# Substitutions in an antibody Fv against small nuclear ribonucleoprotein G

The target is small nuclear ribonucleoprotein G from Ustilaginomycotina.

Target sequence: MAKVSQPELKRFLDKRIAVNIQGGRKIQGTLRGFDMFLNLVVDEAIEQVHPEAGNPNVWQDGDRCGTVVVRGNSVTSLEALENVKTR

Starting Fv, numbered sequentially along each chain: VH: QVQLVQSGAEVKKPGASVKVSCKASGYRFKYYDMHWVRQAPGQGLEWMGQIGPDDGETNYHQNFKDRVTMTRDTSISTAYMELSRLRSDDTAVYYCARWPSFVVPDRYDNPWGQGTTVTVSS VL: DIVMSQSPSSLSASVGDRVTITCKSSQSLSTGREALILLAWYQQKPGKSPKLLIYWASRRASGVPDRFSGSGSGTDFTLTISSLQPEDFATYYCQQQRSGITFGQGTKLEIK

The predicted pose of the binder on its target:
């Protein structure tokens, strides 16, 4: 199970990201913070849902969640939604 | 409407194992980690570990990692905690509890099971 | 482990009193936004499961009376009951969620 390390997370600060969460849940938002345990603070968060009777590879915006905290142990992956510089 | 219903009380001898179940209802089981917490008589709360219900990944507290096994059966929305090589100081009430994987303001729910008393005596 | 230390271990108070319980963590519980502090408070009555009172240090859980309030940041946190009621007789626990979960040892509140 691959997870993003703390040094790599710094590159995502203030960028729009998608966070894939255990159980197949997904949120999108702006990364505002993280800690050494990889808990994430995500601003302007919107939970992603599948369209009714839709393709599992297709996502659309669902509930607006505002600012959320995602438990590091529950994150399965992170994706940049903006250009992010590599090292 | 969210409920966590645990299996009944158990009496065990030292050296045995116990497996406690926690059946969840009223929510999408795979969306939330399940946690186990115990409380010895007259003592405080002690977190034992957690399991992710979708992938089955576990995170055990150091004090239990060599004796505890947490599993789940998603088809019946049930989590299990098994503690082996029981000692008399494992006598406690064992709770399952749910904490959210991500927390939205004003929607923080924390249901607990009713507890399962496990007594370890010769 | 992040160690959680509560004080006092027990106290007696009368109905109507203001009660303050403190909790110290061995590491900061901030998540990079100070309003989102991974600290919670629980109430537990004899024979019952714990009940969440406060999350994120200061937010009341649904259905919790407004006489309960939480405050603090960094490593120092308090739970205050502004006017103690007979039903507030219980044991209170603080809890961190920054790295795993650990609880304070509890504060038993007895009403005279």
């Amino acid at each position: 199970m691959a997870k993003v390390s703390q040094p790599e997370l710094k590159r995502f600060l203030d960028k729009r990201i998608a966070v894939n969460i255990q159980g197949g849940r997904k949120i999108q938002g702006t990364l505002r913070g993280f800690d050494m345990f990889l808990n994430l603070v995500v601003d302007e968060a919107i939970e992603q849902v599948h369209p009714e009777a839709g393709n599992p590879n297709v996502w659309q915006d669902g509930d607006r969640c505002g600012t959320v905290v995602v438990r590091g142990n529950s994150v399965t992956s992170l994706e940049a939604l903006e250009n992010v510089k590599t090292r | 409407q969210v409920q966590l219903v645990q299996s009944g009380a158990e009496v065990k001898k030292p050296g045995a194992s116990v497996k406690v179940s926690c059946k969840a209802s009223g929510y999408r089981f795979k969306y939330y980690d399940m946690h186990w917490v115990r409380q010895a008589p007259g003592q405080g709360l002690e977190w034992m570990g957690q399991i992710g219900p979708d992938d089955g990944e576990t995170n055990y507290h150091q004090n239990f990692k060599d004796r505890v096994t947490m599993t789940r059966d998603t088809s019946i929305s049930t989590a299990y905690m098994e503690l082996s090589r029981l000692r008399s100081d494992d006598t406690a009430v064992y709770y399952c509890a749910r904490w959210p994987s991500f927390v939205v303001p004003d929607r923080y729910d924390n249901p607990w099971g009713q507890g399962t008393t496990v007594t370890v005596s010769s | 482990d992040i160690v959680m230390s509560q004080s006092p271990s027990s106290l007696s108070a009368s109905v109507g009193d203001r009660v303050t319980i403190t909790c110290k963590s061995s590491q900061s519980l901030s998540t990079g936004r100070e309003a989102l502090i991974l600290l919670a408070w629980y109430q537990q009555k004899p024979g019952k499961s714990p009940k969440l009172l406060i999350y994120w240090a200061s937010r009341r859980a649904s259905g919790v009376p407004d006489r309960f309030s939480g405050s603090g940041s960094g490593t120092d946190f308090t739970l205050t009951i502004s006017s103690l009621q007979p039903e507030d007789f219980a044991t209170y626990y603080c809890q961190q969620q920054r790295s795993g979960i650990t609880f304070g040892q509890g504060t038993k509140l007895e009403i005279k």

All structures and effects described here are computed predictions that no experiment has verified.

## Light-chain R33S

Light-chain R33S is predicted to leave binding about the same as in the starting design, our first reference. The arginine rests against target V41 and forms a salt bridge with target D43, whereas serine only grazes target R32. The bridge may be worth little, as is common when water competes for the charges. The reference keeps its arginine.

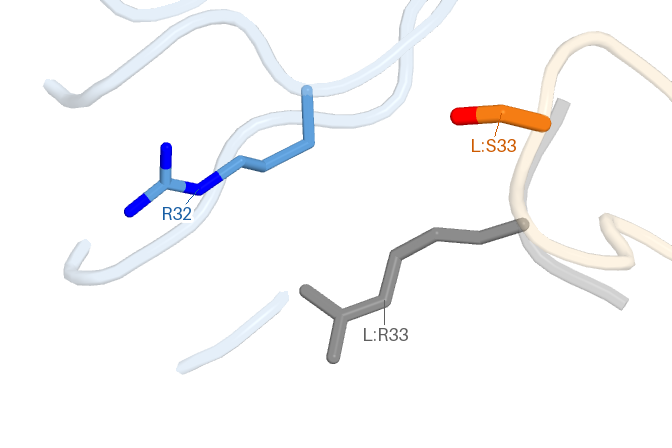
Light-chain R33S near target R32, with the old binder laid onto the new pose, the old side chain gray, the new one orange and target residues blue. Here and below, any dashes link polar atoms that lie close in one sampled model; the text counts only contacts that most of the models share.

## Heavy-chain Y31N

The predicted effect of heavy-chain Y31N is neutral. Asparagine lies against target R25 just as tyrosine does, which suggests that this contact needs no aromatic ring. Elsewhere, heavy-chain P105 loses its packing against target T67 without evident cost. The substitution is not carried forward.

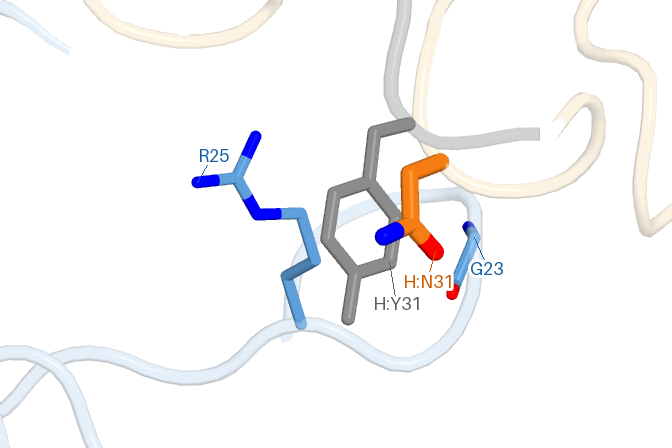
Heavy-chain Y31N beside target G23 and R25.

## Heavy-chain R107G

With heavy-chain R107G, the Fv is predicted to bind more weakly. This CDR-H3 arginine forms a salt bridge with target D63, and the variant cannot be placed reliably on the target. Glycine removes the charge and makes the backbone more flexible, either of which could explain the loss. Arginine stays.

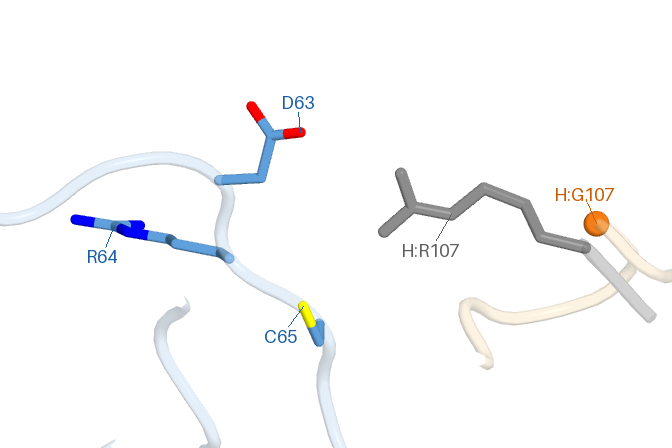
Heavy-chain R107G laid onto the reference pose, near target D63, R64 and C65.

## Heavy-chain V104E

Heavy-chain V104E is predicted to weaken binding. Valine sits against target C65 and V68, a small nonpolar patch. The variant's pose is uncertain, but a carboxylate here would probably have to shed water without gaining a positive partner. The reference is unchanged.

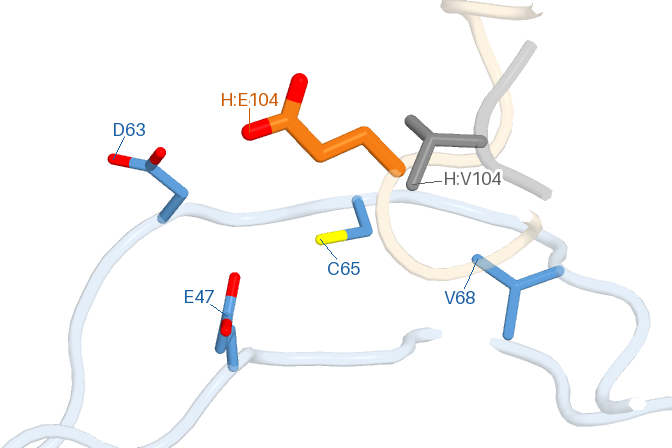
Heavy-chain V104E laid onto the reference pose, with target E47, D63, C65 and V68.

## Heavy-chain F102M+R107S

The predicted effect of heavy-chain F102M+R107S is negative. In the reference, the phenylalanine nestles among target I21, R25, I27, V68 and V70, while the arginine pairs with target D63. No dependable pose emerges for the variant. Exchanging a rigid ring for a flexible chain could hurt, as could losing the charge, and the two effects cannot be separated. Neither substitution is kept.

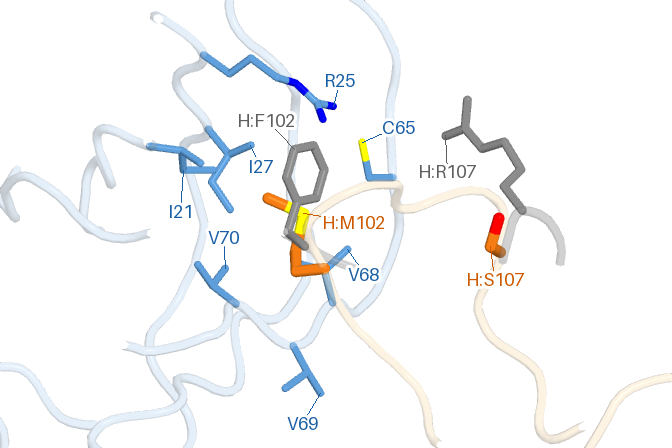
Heavy-chain F102M+R107S with target I21, R25, I27, C65 and V68 to V70.

## Heavy-chain S101G

The heavy-chain S101G variant is predicted to bind more weakly. Serine makes a backbone-to-backbone hydrogen bond with target R71 and also bonds to target S74. The variant's contacts are too uncertain to read. Glycine could in principle keep the backbone bond, so the missing hydroxyl or a looser CDR-H3 is the likelier cause. Serine is retained.

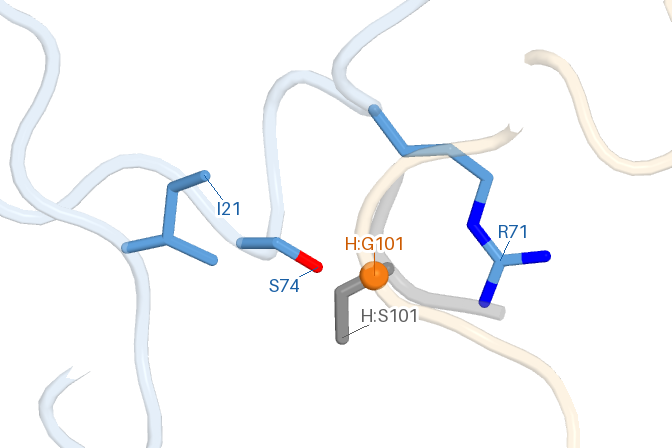
Heavy-chain S101G near target I21, R71 and S74.

## Heavy-chain N59S

Predicted binding holds steady with heavy-chain N59S. Both asparagine and serine merely brush target N73, so this CDR-H2 position seems to have little interaction to lose. The reference stays as it is.

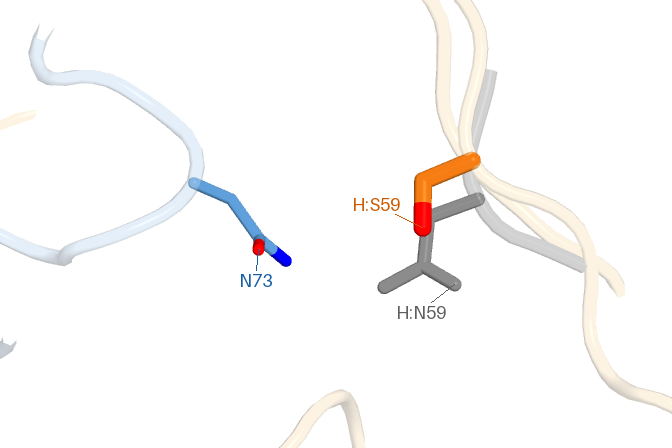
Heavy-chain N59S beside target N73.

## Heavy-chain G52R

Heavy-chain G52R is predicted to strengthen binding. Glycine in CDR-H2 scarcely reaches target Q22, while arginine packs against it. No salt bridge appears, so the benefit may come from a long side chain filling vacant space rather than from its charge. This variant becomes the reference.

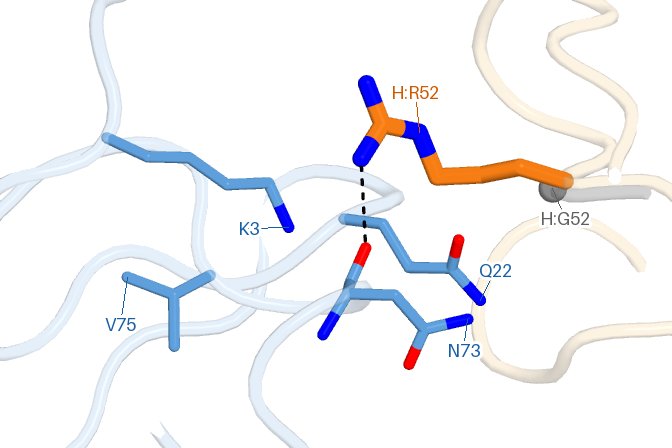
Heavy-chain G52R with target K3, Q22, N73 and V75.

## Light-chain L38Y

For light-chain L38Y, the predicted effect is negative. This CDR-L1 leucine fits against target N39 and V69, and the tyrosine variant has no trustworthy placement. A larger, stiffer side chain may crowd a space that leucine already fills. Leucine remains.

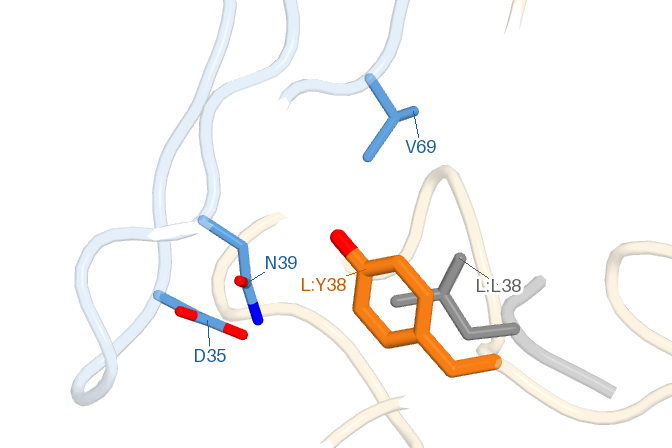
Light-chain L38Y near target D35, N39 and V69.

## Heavy-chain D33Q

An Fv carrying heavy-chain D33Q is predicted to bind more tightly. In the current reference, this CDR-H1 aspartate hydrogen-bonds to target Q22. Glutamine bonds to target N73 and S74 instead, plausibly because it reaches farther and can both donate and accept hydrogen bonds.

Its neighbors adjust too. Heavy-chain Q50 gains a hydrogen bond to target N73. Target Q22 gains a backbone hydrogen bond from heavy-chain Y31 and packing from heavy-chain D54, but loses its packing with heavy-chain R52. D33Q joins G52R in the reference.

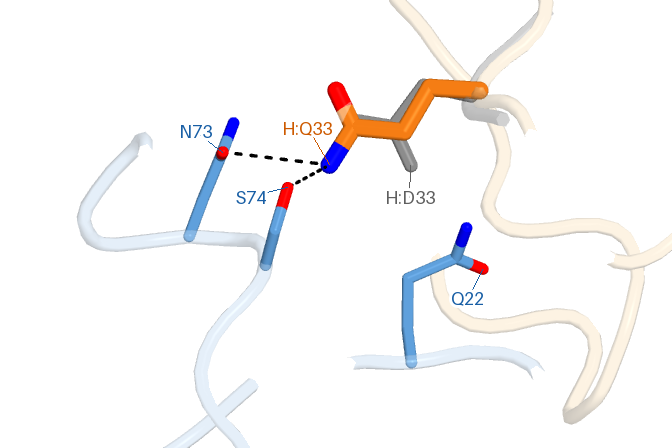
Heavy-chain D33Q with target Q22, N73 and S74.

## Heavy-chain F102I+V103I

Heavy-chain F102I+V103I makes no clear difference to predicted binding. Phenylalanine touches target I21, R25, I27 and V70, and its replacement touches target I21, R25 and V68. Heavy-chain position 103 keeps its backbone pairing with target V69. Heavy-chain S101 gains a hydrogen bond to target S74, while heavy-chain Q50 loses its bond to target N73. A bulky aliphatic residue can apparently stand in for the ring, at least in this combination. The pair is not adopted.

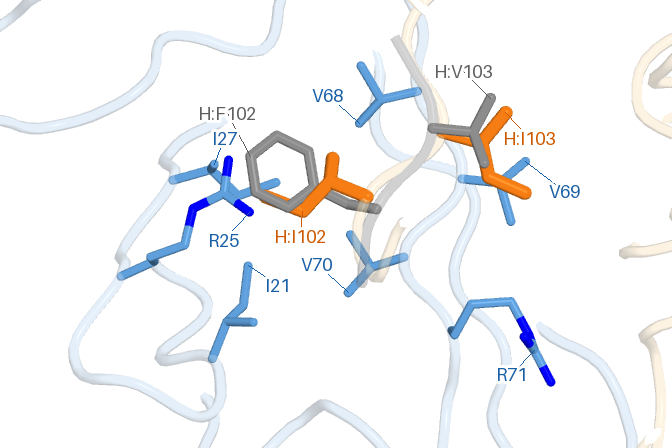
Heavy-chain F102I+V103I among target I21, R25, I27 and V68 to R71.

## Light-chain R98Y+S99K

The light-chain R98Y+S99K variant is predicted to bind about as tightly as the reference. Tyrosine gives up arginine's salt bridge with target D35, but preserves the packing against target D35 and F37 and the backbone hydrogen bond to target N39. Lysine, like serine, leans on target F37. The bridge looks dispensable, although the second substitution could mask a cost. Neither is carried forward.

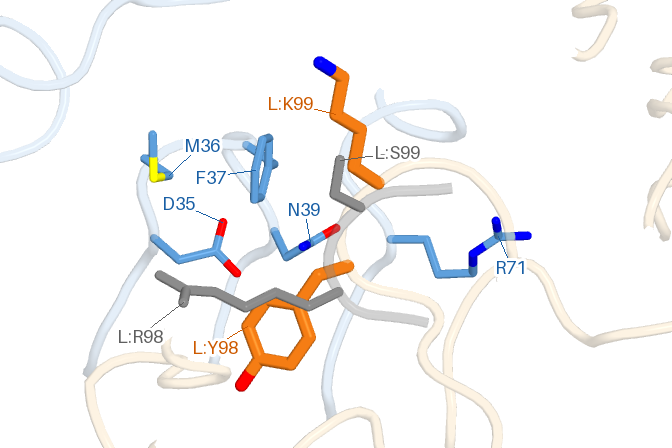
Light-chain R98Y+S99K near target D35, M36, F37, N39 and R71.

## Heavy-chain D54I+R107F

Heavy-chain D54I+R107F is predicted to weaken binding greatly. The aspartate lies against target Q22 and G23 and hydrogen-bonds to the latter's backbone, while the arginine pairs with target D63. The variant yields no reliable pose, but neither hydrophobic replacement could make those polar side-chain interactions. How the loss divides between them is unknown, and both are dropped.

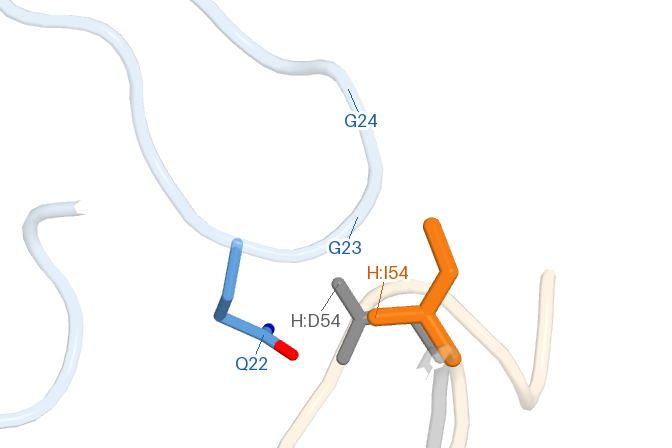
Heavy-chain D54I laid onto the reference pose, beside target Q22, G23 and G24.

## Heavy-chain F102V + light-chain Q97W

Together, heavy-chain F102V + light-chain Q97W have a negative predicted effect. Valine touches target V68 and V70 but no longer reaches target I21, R25 or I27. Tryptophan keeps glutamine's backbone hydrogen bond to target R71 and adds packing there, and heavy-chain S101 gains a bond to target S74. The smaller side chain at heavy-chain 102 is a plausible cause, though this pair does not isolate it. The reference stands.

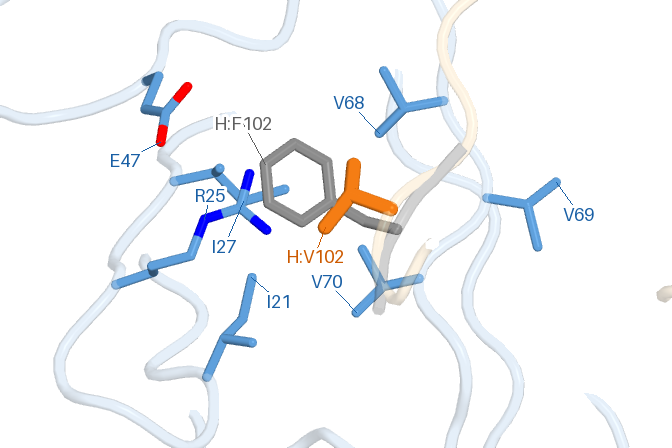
Heavy-chain F102V with target I21, R25, I27, E47 and V68 to V70.

## Light-chain Q97E+R98L

With light-chain Q97E+R98L, the Fv is predicted to bind far more tightly. Glutamate forms a salt bridge with target R71 in place of glutamine's backbone hydrogen bond. Leucine loses the bridge to target D35, yet keeps the packing against target D35 and F37 and the backbone bond to target N39. Around target Q22, heavy-chain R52 and S101 gain packing, and a backbone hydrogen bond passes from heavy-chain Y31 to Y32.

Both substitutions make CDR-L3 less positive, which may suit the nearby target R71. Neither is tested alone, so the gain belongs to the pair, and both enter the reference.

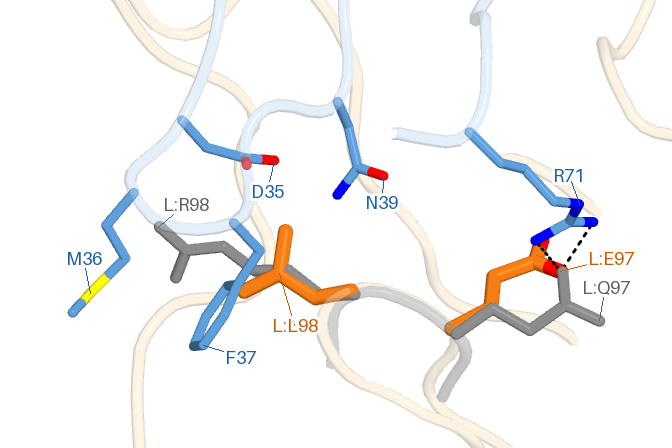
Light-chain Q97E+R98L with target D35, M36, F37, N39 and R71.

## Heavy-chain D54G

Heavy-chain D54G has a neutral predicted effect. Aspartate's packing and its bond to the backbone of target G23 give way to a hydrogen bond from the glycine backbone to target Q22. Heavy-chain S101 switches from packing against that glutamine to bonding with it, while heavy-chain Y32 loses its bond there. These exchanges may roughly cancel. The reference keeps aspartate, although it appears not to be essential.

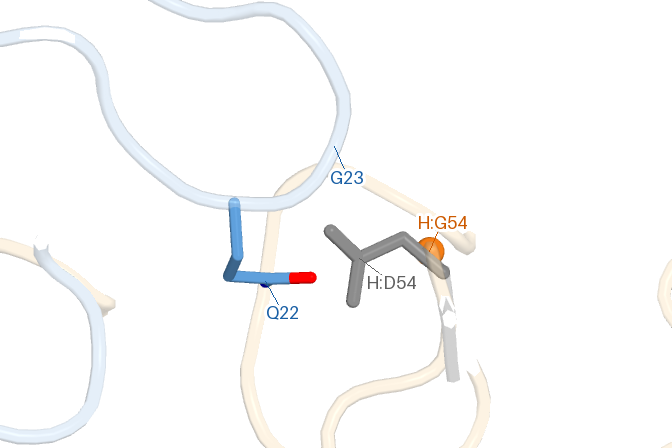
Heavy-chain D54G beside target Q22 and G23.

## Light-chain L98N

Predicted binding is essentially unchanged by light-chain L98N. Asparagine hydrogen-bonds to target D35 where leucine packs against it, and retains the contact with target F37 and the backbone bond to target N39. Every residue tried here shares those last interactions, which may explain the tolerance. Leucine stays.

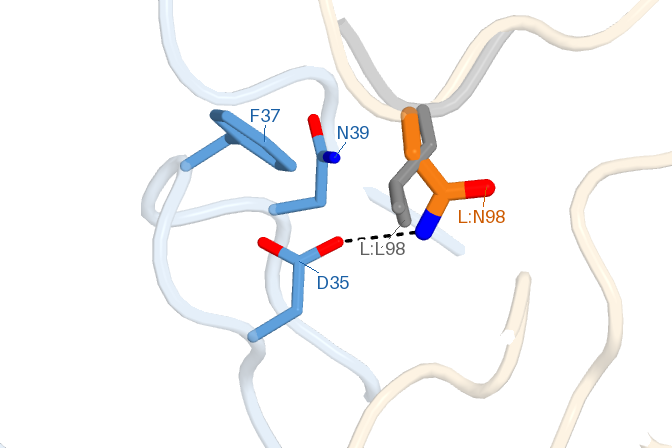
Light-chain L98N near target D35, F37 and N39.

## Heavy-chain F102A

Heavy-chain F102A is predicted to weaken binding. Phenylalanine spans target I21, R25, I27 and V70, whereas alanine reaches only target V70. New hydrogen bonds from heavy-chain S101 to target Q22 and S74 evidently do not compensate. As a single substitution, this is the clearest sign that the patch favors nonpolar bulk. Phenylalanine is retained.

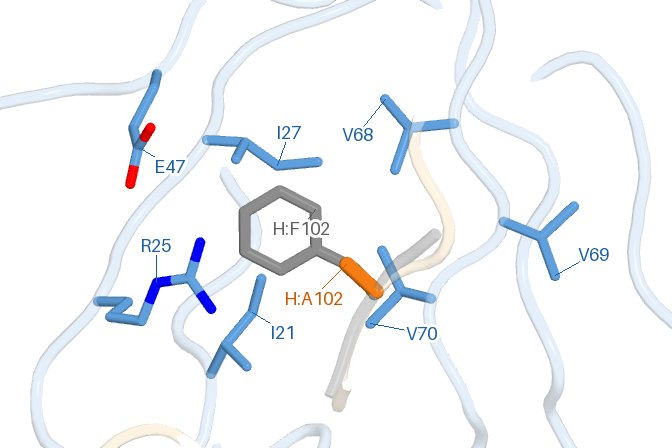
Heavy-chain F102A among target I21, R25, I27, E47 and V68 to V70.

## Heavy-chain D33Q+G52R with light-chain Q97E+R98L

The best design overall combines heavy-chain D33Q+G52R with light-chain Q97E+R98L. It is predicted to bind far more tightly than the starting Fv, and its interface is modelled with confidence.

Final sequence: VH: QVQLVQSGAEVKKPGASVKVSCKASGYRFKYYQMHWVRQAPGQGLEWMGQIRPDDGETNYHQNFKDRVTMTRDTSISTAYMELSRLRSDDTAVYYCARWPSFVVPDRYDNPWGQGTTVTVSS VL: DIVMSQSPSSLSASVGDRVTITCKSSQSLSTGREALILLAWYQQKPGKSPKLLIYWASRRASGVPDRFSGSGSGTDFTLTISSLQPEDFATYYCQQELSGITFGQGTKLEIK

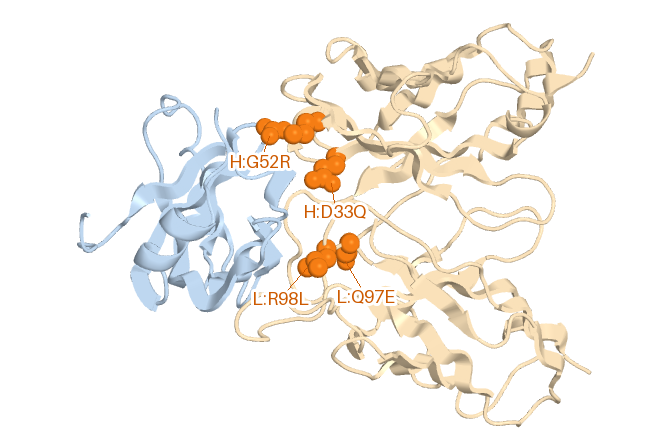
The whole final complex, with the target pale blue, the binder pale orange and the side chains that differ from the start as orange spheres.

## What this target wants from a binder

The predictions favor a CDR-H3 that pairs backbone to backbone with the target, heavy-chain S101 with target R71 and heavy-chain V103 with target V69. In that loop they favor a large hydrophobic residue at 102 against target I21, R25, I27 and V70, a nonpolar one at 104 against target C65 and V68, and arginine at 107 opposite target D63.

The polar patch at target Q22, N73 and S74 appears to suit long, hydrogen-bonding side chains, here heavy-chain Q33 and R52. In the light chain, the favored combination is glutamate at 97, facing target R71, with an uncharged residue at 98 against target F37, where leucine and asparagine do about equally well. Light-chain 33 and heavy-chain 31, 54 and 59 each tolerate the single substitution tried.

The predictions argue against glycine at heavy-chain 101 or 107, a small residue at heavy-chain 102, glutamate at heavy-chain 104, tyrosine in place of light-chain L38, and hydrophobic residues at heavy-chain 54 and 107 together.